# Tracing substitutions in a minibinder against bacterial HU

The target is a bacterial HU family DNA-binding protein.

Target sequence: MNRAEIIESVSDRTGLTRLEVSAVFEGILKMIESELARGGTVELRRFGTFRCVKRAARRAVNPRTGEPVHVDQRIMPVFKPSPKLREAVAAVKL

Starting binder sequence: SKDEEIEEALKRFRKDFRKEFRKTLKKIEATGGDKGATDKIMEKFGKRQLETFQDLIDELEDIIDS

Modelled complex:
Amino acid sequence: MNRAEIIESVSDRTGLTRLEVSAVFEGILKMIESELARGGTVELRRFGTFRCVKRAARRAVNPRTGEPVHVDQRIMPVFKPSPKLREAVAAVKL
Amino acid sequence: SKDEEIEEALKRFRKDFRKEFRKTLKKIEATGGDKGATDKIMEKFGKRQLETFQDLIDELEDIIDS
């Protein structure tokens, strides 16, 4: 399901126009991006939490040359699913 | 009935959303096209609507579980 299909589905279910839904969808995405960029969190009740995590520095091996390489400590955005969301997919077979 | 309570909650949600959407459009128009100011307005609108959506979901779950 892509962005256009999401907007259409939400528009149909809420009775809002596609323009109205698109505006709120864009605004929510911008808010999540901005909050993570300042090191904050976004908690969506019953769904999960967006946050930043620190990934430790490590030494690795260049797979092309076999030579050691240093991978710096870095900040990564992550999503932690809620228990409700994890339970919803528990029976899924891939 | 539960169906009537759900429809009332959705009607209230739509009315409140459209009121905030109209206010947001006026604020964006007032920026004169400044991208930075418009982005901040859209971010604030998104945050407010996310809170409103979560409150609506809580209300609907209370109705269904009652």
């Amino acid at each position: 399901m892509n962005r256009a299909e999401i907007i259409e589905s939400v528009s149909d279910r809420t009775g809002l126009t596609r323009l109205e839904v698109s505006a709120v969808f864009e605004g929510i995405l911008k808010m999540i991006e901005s909050e993570l960029a300042r090191g904050g969190t976004v908690e969506l009740r019953r769904f999960g939490t967006f946050r930043c995590v620190k990934r430790a520095a490590r030494r690795a091996v260049n797979p092309r040359t076999g030579e050691p390489v240093h991978v710096d400590q870095r900040i990564m955005p992550v999503f932690k699913p809620s228990p409700k969301l994890r339970e919803a997919v528990a029976a899924v077979k891939l | 009935s539960k169906d009537e309570e759900i429809e009332e909650a959705l009607k209230r949600f739509r009315k409140d959303f459209r009121k905030e959407f109209r206010k947001t459009l006026k604020k964006i128009e007032a920026t004169g096209g400044d991208k930075g100011a418009t982005d901040k307005i859209m971010e604030k609108f998104g945050k407010r609507q996310l809170e409103t959506f979560q409150d609506l979901i809580d209300e609907l779950e209370d109705i269904i579980d009652s």

All structures and binding effects here are computed, and only experiments could confirm them.

## 1. Ile57 to Gly

Binder Ile57, in helix 2, only grazes target Arg46. Replacing it with Gly gives a large predicted gain, and this mutant becomes the parent sequence. Gly57 makes no lasting target contact. Elsewhere, binder Phe13 now rests against target Leu16, while binder Glu61 stops packing against target Arg46. Removing the branched side chain may let the binder settle differently, although the contacts do not explain so large an effect.

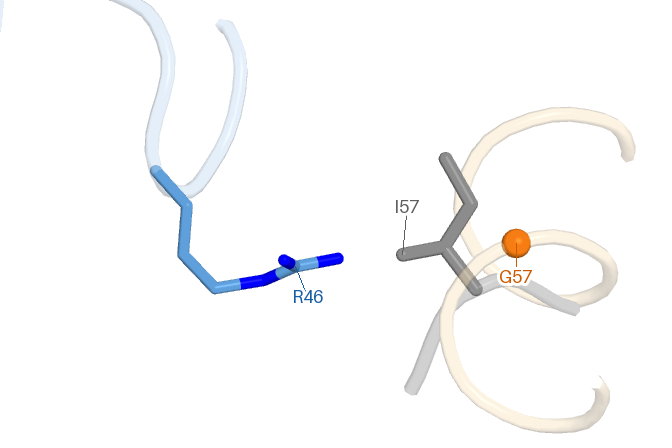
Ile57 to Gly near target Arg46, with the old side chain in gray, the new residue in orange and the target in blue. Throughout, dashed lines are the polar contacts of just the one model drawn; the text follows the consensus of the predictions, so the two can differ.

## 2. Ile6 to Lys, Leu10 to Tyr, Gln49 to Met, Glu51 to Lys

In binder helix 1, Ile6 has no steady partner and Leu10 brushes target Arg13 and Thr14. In helix 2, Gln49 lies against target Val24 and Glu51 forms a salt bridge with target Arg45. Predicted binding is essentially unchanged, so the parent sequence stays. Tyr10 packs against target Thr14 and Met49 still meets Val24, but Lys51 loses the salt bridge. Gains and losses may cancel.

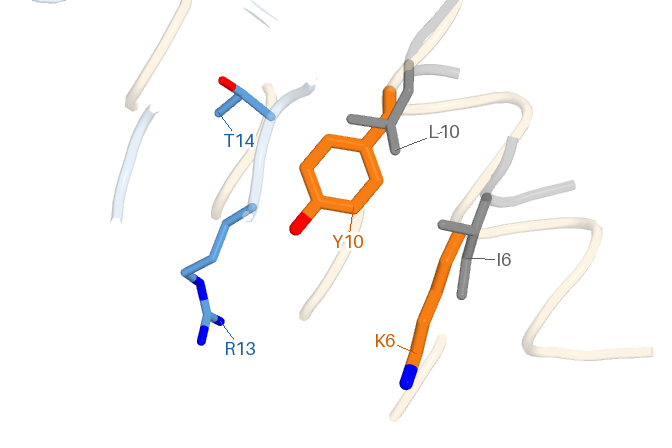
Leu10 to Tyr and Ile6 to Lys, with target Arg13 and Thr14.

## 3. Asp16 to Glu, Thr38 to Val, Gln54 to Glu, Gly57 to Ile

Of these binder residues, only Gln54 steadily engages the target, packing against Arg45 and hydrogen bonding to its backbone. The mutant is computed to be strongly unfavorable. Glu54 keeps both interactions, but binder Phe13 leaves target Leu16. The return of Ile57, which undoes the first substitution, is the likeliest cause.

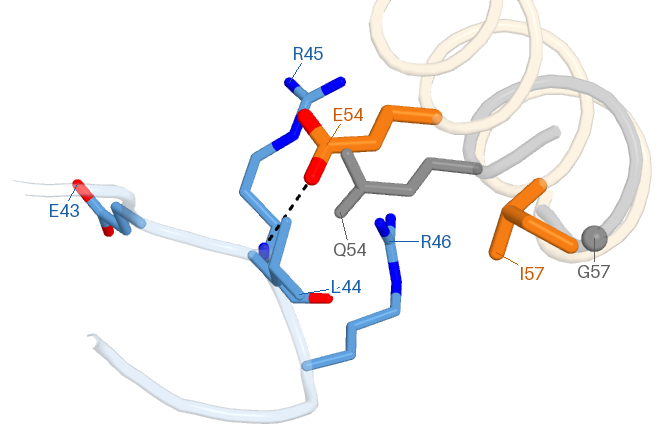
Gln54 to Glu and Gly57 to Ile, near target Leu44, Arg45 and Arg46.

## 4. Arg14 to Asp

Binder Arg14 reaches from helix 1 to a target loop, hydrogen bonding to the Thr14 backbone and lying against Gly15 and Leu16. Asp here brings a large predicted loss. The binder can no longer be placed reliably on the target. A short, acidic side chain cannot donate a hydrogen bond to a backbone carbonyl, so an anchor is probably gone.

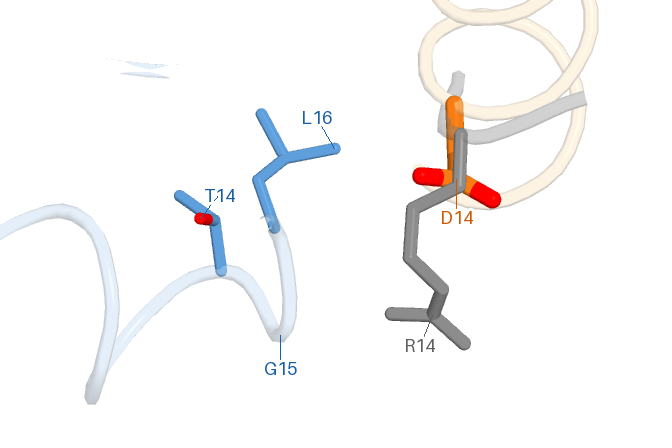
Arg14 to Asp, beside target Thr14, Gly15 and Leu16.

## 5. Arg14 to Ile

The same binder arginine, which spans target Thr14 to Leu16, now becomes a branched hydrophobic residue. The predicted effect is strongly negative, again with no dependable bound arrangement. Since Ile is uncharged, the negative charge of Asp is unlikely to be the whole story. The position seems to need the reach, positive charge or hydrogen bond donors of arginine.

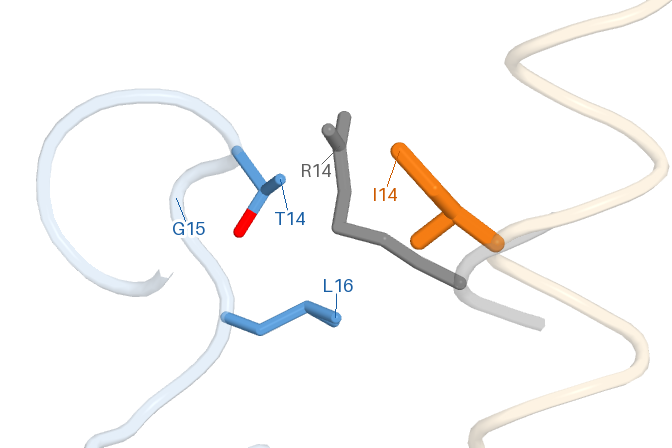
Arg14 to Ile, beside target Thr14, Gly15 and Leu16.

## 6. Glu43 to Gln, Phe45 to Leu, Glu61 to Asp

All three sit in binder helix 2. Glu43 touches target Met31 and Ser34 and pairs with Arg38, Phe45 covers target Ala23 and Val24, and Glu61 forms salt bridges with target Arg46 and Lys84. Predicted binding is improved, and all three substitutions enter the parent sequence.

Gln43 lies against target Lys30 and Met31 and hydrogen bonds to Ser34. Leu45 keeps the partners of Phe, while the shorter Asp61 hardly reaches target Arg46. Leu may fit the small side chains of the target helix better than a rigid ring does, but this mutant cannot apportion the credit.

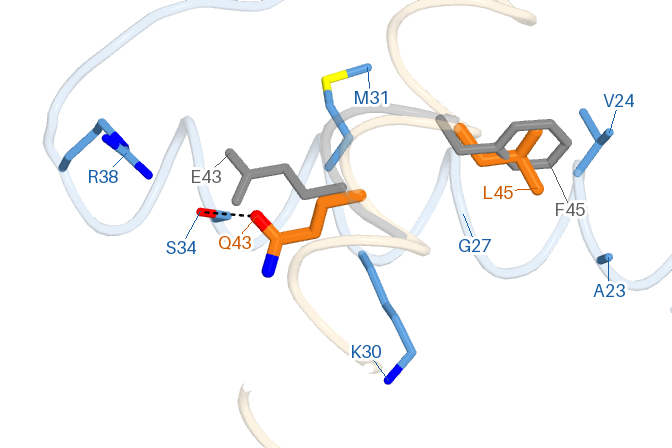
Glu43 to Gln and Phe45 to Leu, along target Ala23, Val24, Lys30, Met31, Ser34 and Arg38.

## 7. Arg14 to Ala, Phe17 to Leu, Asp55 to Gln, Asp58 to Glu

Binder Arg14 holds the target loop at Thr14, and nearby Phe17 covers target Leu16, Glu20 and Val24. In helix 2, Asp55 pairs with target Arg45, and Asp58 with both Arg45 and Arg46. The result is a large predicted loss, with no trustworthy model of the complex. Losing Arg14 could be sufficient, given mutants 4 and 5, so the other substitutions cannot be judged.

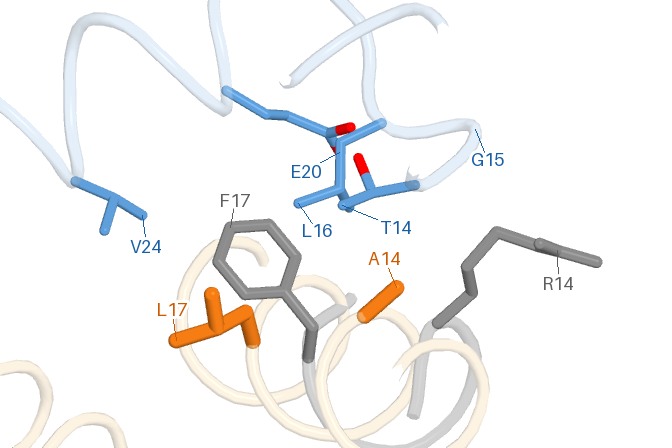
Arg14 to Ala and Phe17 to Leu, with target Thr14, Leu16, Glu20 and Val24.

## 8. Gln49 to Met

Binder Gln49 rests against target Val24 from the middle of helix 2. On its own, Met is computed to be unfavorable. It keeps that contact, and binder Phe53 gains target Val10, but binder Leu45 loses target Ala23. Met may disturb neighboring packing, a cost perhaps masked by the different sequence of mutant 2. A hydrophobic partner does not guarantee that a greasier side chain will help.

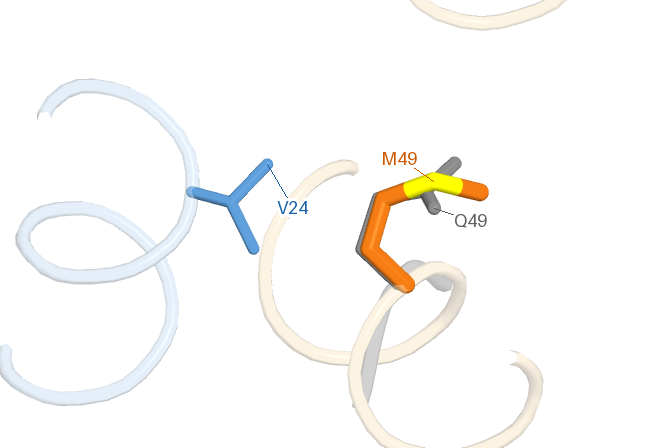
Gln49 to Met, next to target Val24.

## 9. Gln43 to Glu, Leu45 to Phe, Gln54 to Glu

Binder Gln43 contacts target Lys30, Met31 and Ser34, Leu45 sits over target Ala23 and Val24, and Gln54 holds target Arg45. With these substitutions, predicted binding is reduced. Glu43 and Glu54 gain salt bridges to target Arg38 and Arg45 respectively, but Glu43 also approaches the like charge of target Glu35. That repulsion or the bulk of Phe45 may outweigh the new pairings.

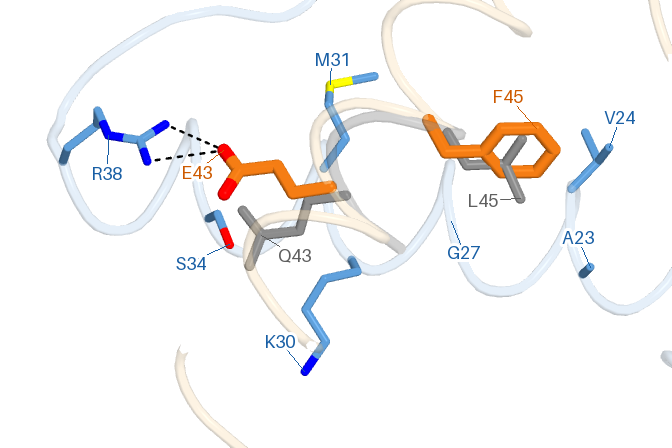
Gln43 to Glu and Leu45 to Phe, with target Ala23, Val24, Met31, Ser34 and Arg38.

## 10. Gln54 to Glu

Binder Gln54, which packs against target Arg45 and bonds to its backbone, is exchanged for an acid of similar shape. Predicted binding is about unchanged, and the parent sequence is retained. Glu54 keeps those interactions and adds a salt bridge to the same arginine, while binder Lys47 loses target Met31. The new attraction may only repay the cost of removing water from the charges.

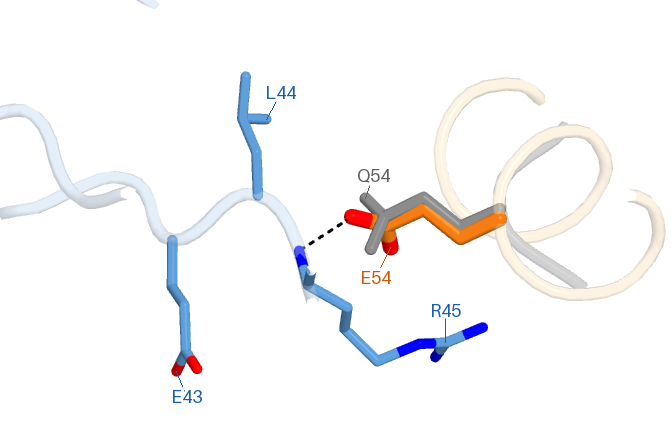
Gln54 to Glu, beside target Glu43, Leu44 and Arg45.

## 11. Asp39 to Glu, Met42 to Leu, Leu45 to Arg, Asp58 to Ser

Along binder helix 2, Asp39 skims target Lys30, Met42 meets target Ala23, Leu45 covers target Ala23 and Val24, and Asp58 pairs with target Arg45 and Arg46. Predicted binding is sharply reduced.

The binder's new Leu42 and Arg45 have no stable target contacts, while Glu39 and Ser58 merely brush target Arg38 and Arg46 respectively. Helix 1 also suffers, with Arg18 losing its hydrogen bond to the target Gly15 backbone. Putting a charge over a nonpolar patch while deleting salt bridges plausibly shifts the whole binder.

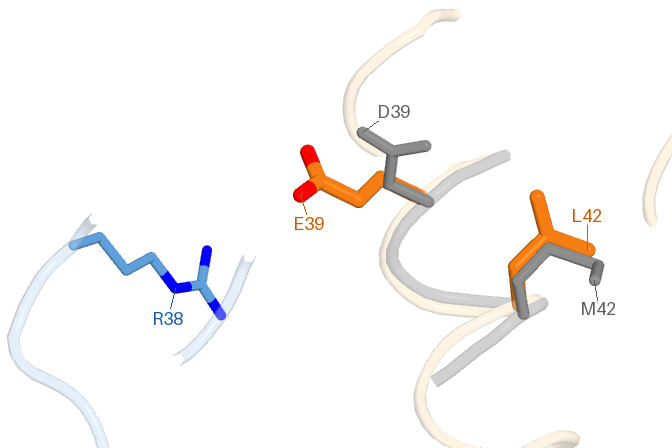
Met42 to Leu and Asp39 to Glu, with target Arg38 and the old binder superimposed on the new pose.

## 12. Gln54 to Glu, Asp61 to Glu, Asp65 to Asn

Toward the end of binder helix 2, Gln54 engages target Arg45, Asp61 lightly touches target Arg46, and Asp65 has no regular partner. The predicted effect is roughly neutral, and the substitutions are not kept. Glu54 forms a salt bridge with target Arg45, and the longer Glu61 pairs with target Arg46 and Lys84. Extra charge pairs here seem to add little, perhaps because water competes for them.

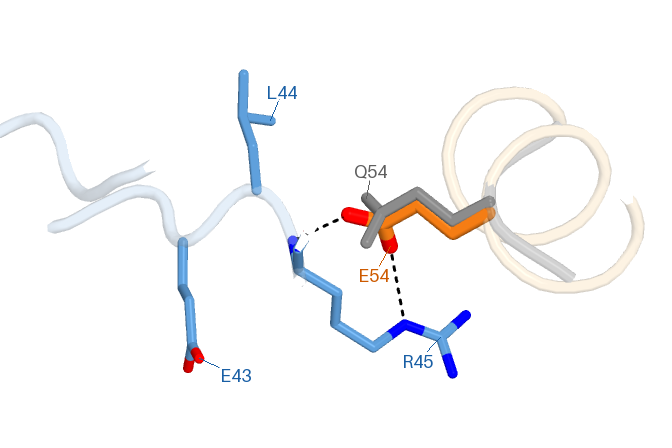
Gln54 to Glu, with target Glu43, Leu44 and Arg45.

## 13. Lys44 to Glu, Leu45 to Phe, Gln54 to Glu

Binder Lys44 has no persistent target contact, whereas Leu45 meets target Ala23 and Val24 and Gln54 meets target Arg45. This combination gives a predicted loss. Phe45 touches the same residues as Leu, Glu44 finds no partner, and Glu54 adds its salt bridge. Because Glu54 alone is neutral, suspicion falls on Phe45 or the charge reversal beside it.

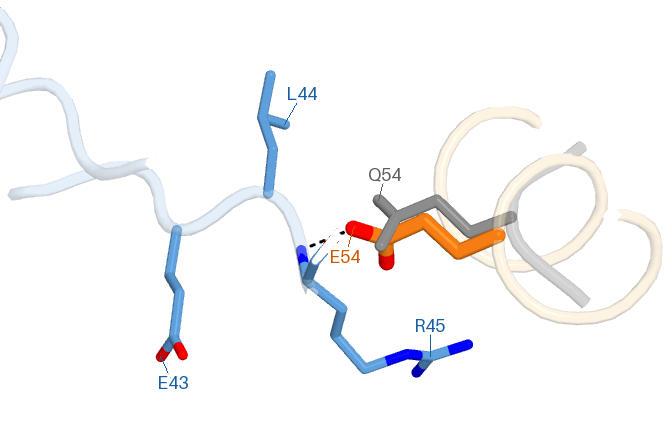
Gln54 to Glu, facing target Glu43, Leu44 and Arg45.

## 14. Gln43 to Glu, Lys44 to Glu, Leu45 to Phe

Of these consecutive binder residues, Gln43 contacts target Lys30, Met31 and Ser34, Lys44 is unengaged, and Leu45 covers target Ala23 and Val24. The predicted effect is negative. Glu43 trades target Lys30 for a salt bridge with Arg38, and Phe45 keeps the same partners. Phe45 is common to mutants 9, 13 and 14, which suggests that Leu fits better, although that exchange is never made alone.

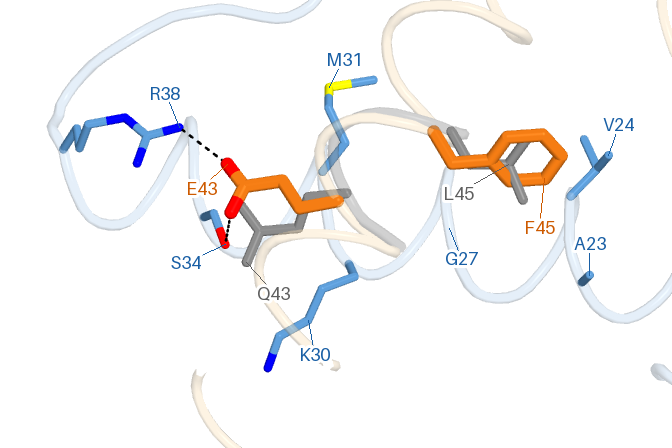
Gln43 to Glu and Leu45 to Phe, against target Ala23, Val24, Met31, Ser34 and Arg38.

## 15. Arg14 to Ala, Phe17 to Tyr, Phe53 to Lys

Binder Arg14 bonds to the target Thr14 backbone, while Phe17 and Phe53 converge on target Val24 from different helices. The mutant is computed to be highly unfavorable, and its placement on the target is uncertain. Removing Arg14 is again a sufficient candidate, though making the aromatic positions more polar may also weaken the hydrophobic cluster.

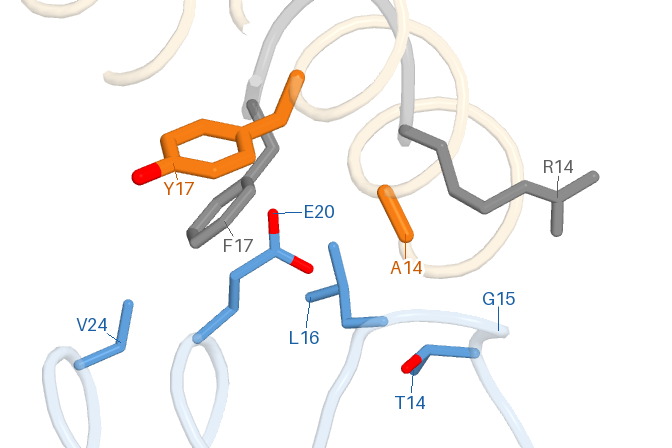
Arg14 to Ala and Phe17 to Tyr, with target Thr14, Leu16, Glu20 and Val24.

## 16. Glu20 to Asp, Gln43 to Glu, Gln54 to Glu, Asp61 to Glu

The binder's Glu20, in helix 1, has no steady target partner. Its Gln43 contacts target Lys30, Met31 and Ser34, Gln54 holds target Arg45, and Asp61 grazes target Arg46. The predicted effect is positive, making this mutant the parent sequence.

Glu43 preserves the contacts of Gln, Glu54 adds a salt bridge to target Arg45, and Glu61 pairs with target Arg46 and Lys84. Asp20 stays unengaged. Added negative charge may suit this basic surface, but mutant 12 makes the same bridges without benefit, so they do not fully explain the gain. Glu43 is evidently acceptable alongside Leu45.

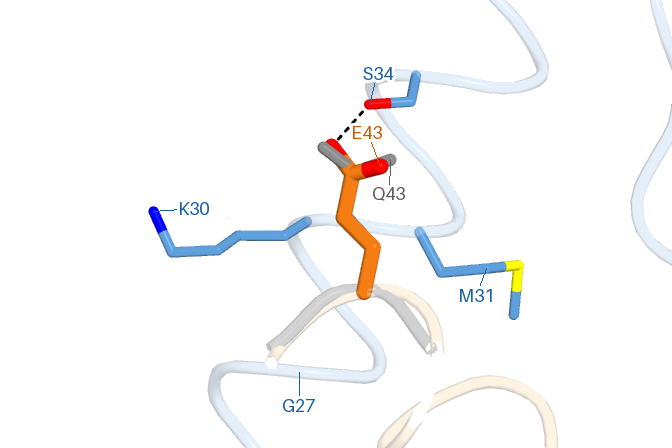
Gln43 to Glu, near target Gly27, Lys30, Met31 and Ser34.

## 17. Lys26 to Ala, Lys27 to Glu, Gln49 to Met

Neither Lys26 nor Lys27, in binder helix 1, consistently touches the target, while Gln49 lies against target Val24. Predicted binding is greatly reduced. Met49 keeps its partner, but binder Leu45 loses target Ala23, as in mutant 8. Binder Phe13 also leaves target Thr14, and binder Glu43 switches from target Lys30 to Arg38. Met49 probably contributes, but the contacts leave the size of the loss unexplained.

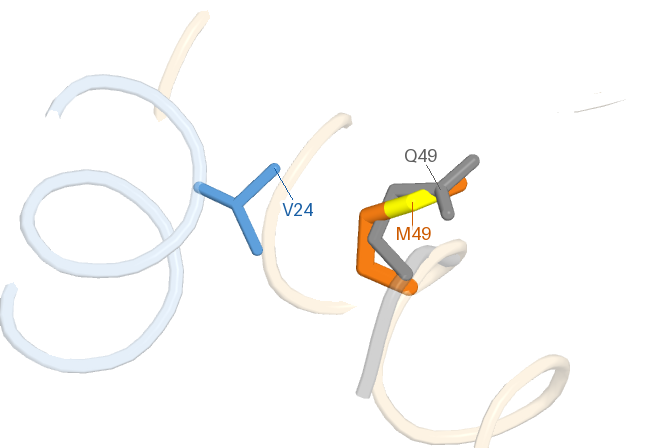
Gln49 to Met, with target Val24.

## 18. Asp16 to Glu, Lys27 to Ala, Met42 to Arg, Glu54 to Leu

Binder Asp16 and Lys27 lack stable target contacts, Met42 rests on target Ala23, and Glu54 grips target Arg45. The outcome is a predicted loss. Arg42 only skims target Gly27, and binder Asp39 loses a salt bridge with target Lys30. Leu54 still lies against target Arg45 but can form neither the hydrogen bond nor the salt bridge. Both lost packing and lost polar bonds may matter.

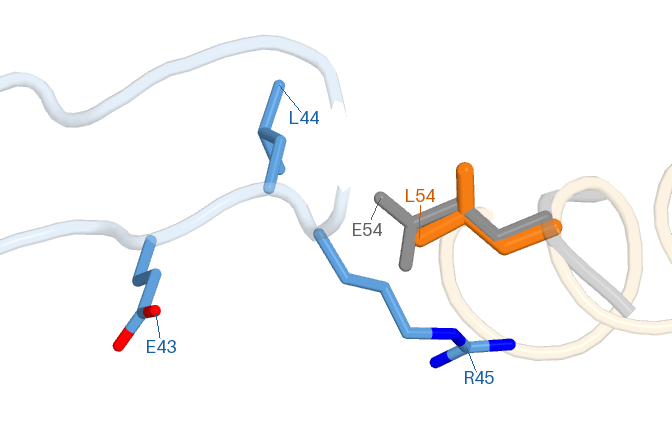
Glu54 to Leu, beside target Glu43, Leu44 and Arg45.

## What this target wants from a binder

The best design is mutant 16, with a large predicted gain over the start and a confidently modelled interface. It carries Glu20 to Asp, Phe45 to Leu, Gln54 to Glu and Ile57 to Gly, with positions 43 and 61 back at their original Glu.

Final binder sequence: SKDEEIEEALKRFRKDFRKDFRKTLKKIEATGGDKGATDKIMEKLGKRQLETFEDLGDELEDIIDS

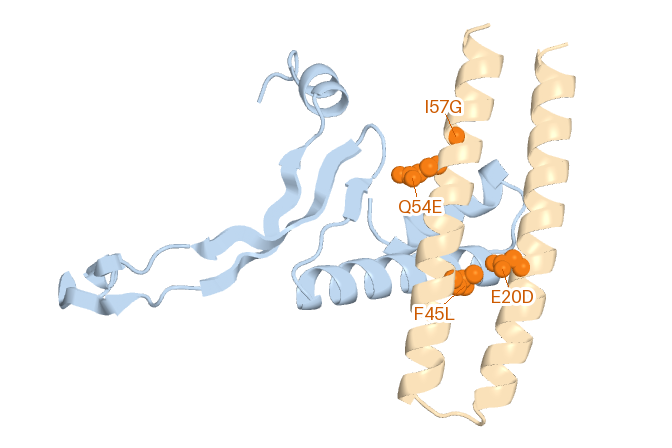
The final complex, with the target in pale blue, the binder in pale orange and side chains that differ from the start as orange spheres.

In binder helix 1, the predictions favor Arg14 above all, bonded to the target Thr14 backbone. Binder Arg18 accompanies it, engaging target Gly15 and Glu20. The target's nonpolar patch of Leu16, Ala23 and Val24 is covered by binder Phe13, Phe17, Phe21, Met42, Leu45 and Phe53. There, Gln is preferred to Met at position 49, and Leu probably to Phe at 45.

In helix 2, the favored design has tiny Gly at 57 and acidic residues facing the target's basic ones. Asp39 and Glu43 meet target Lys30, while Glu54, Asp55, Asp58 and Glu61 meet the target's Arg45, Arg46 and Lys84. Position 54 accepts Gln or Glu, both of which keep the backbone hydrogen bond.

The predictions argue against replacing Arg14 or restoring Ile57. More tentatively, since these appear only in combination, they disfavor Arg at 42 or 45 and the loss of polar bonding at 54 or 58. An extra salt bridge alone does not ensure a predicted gain.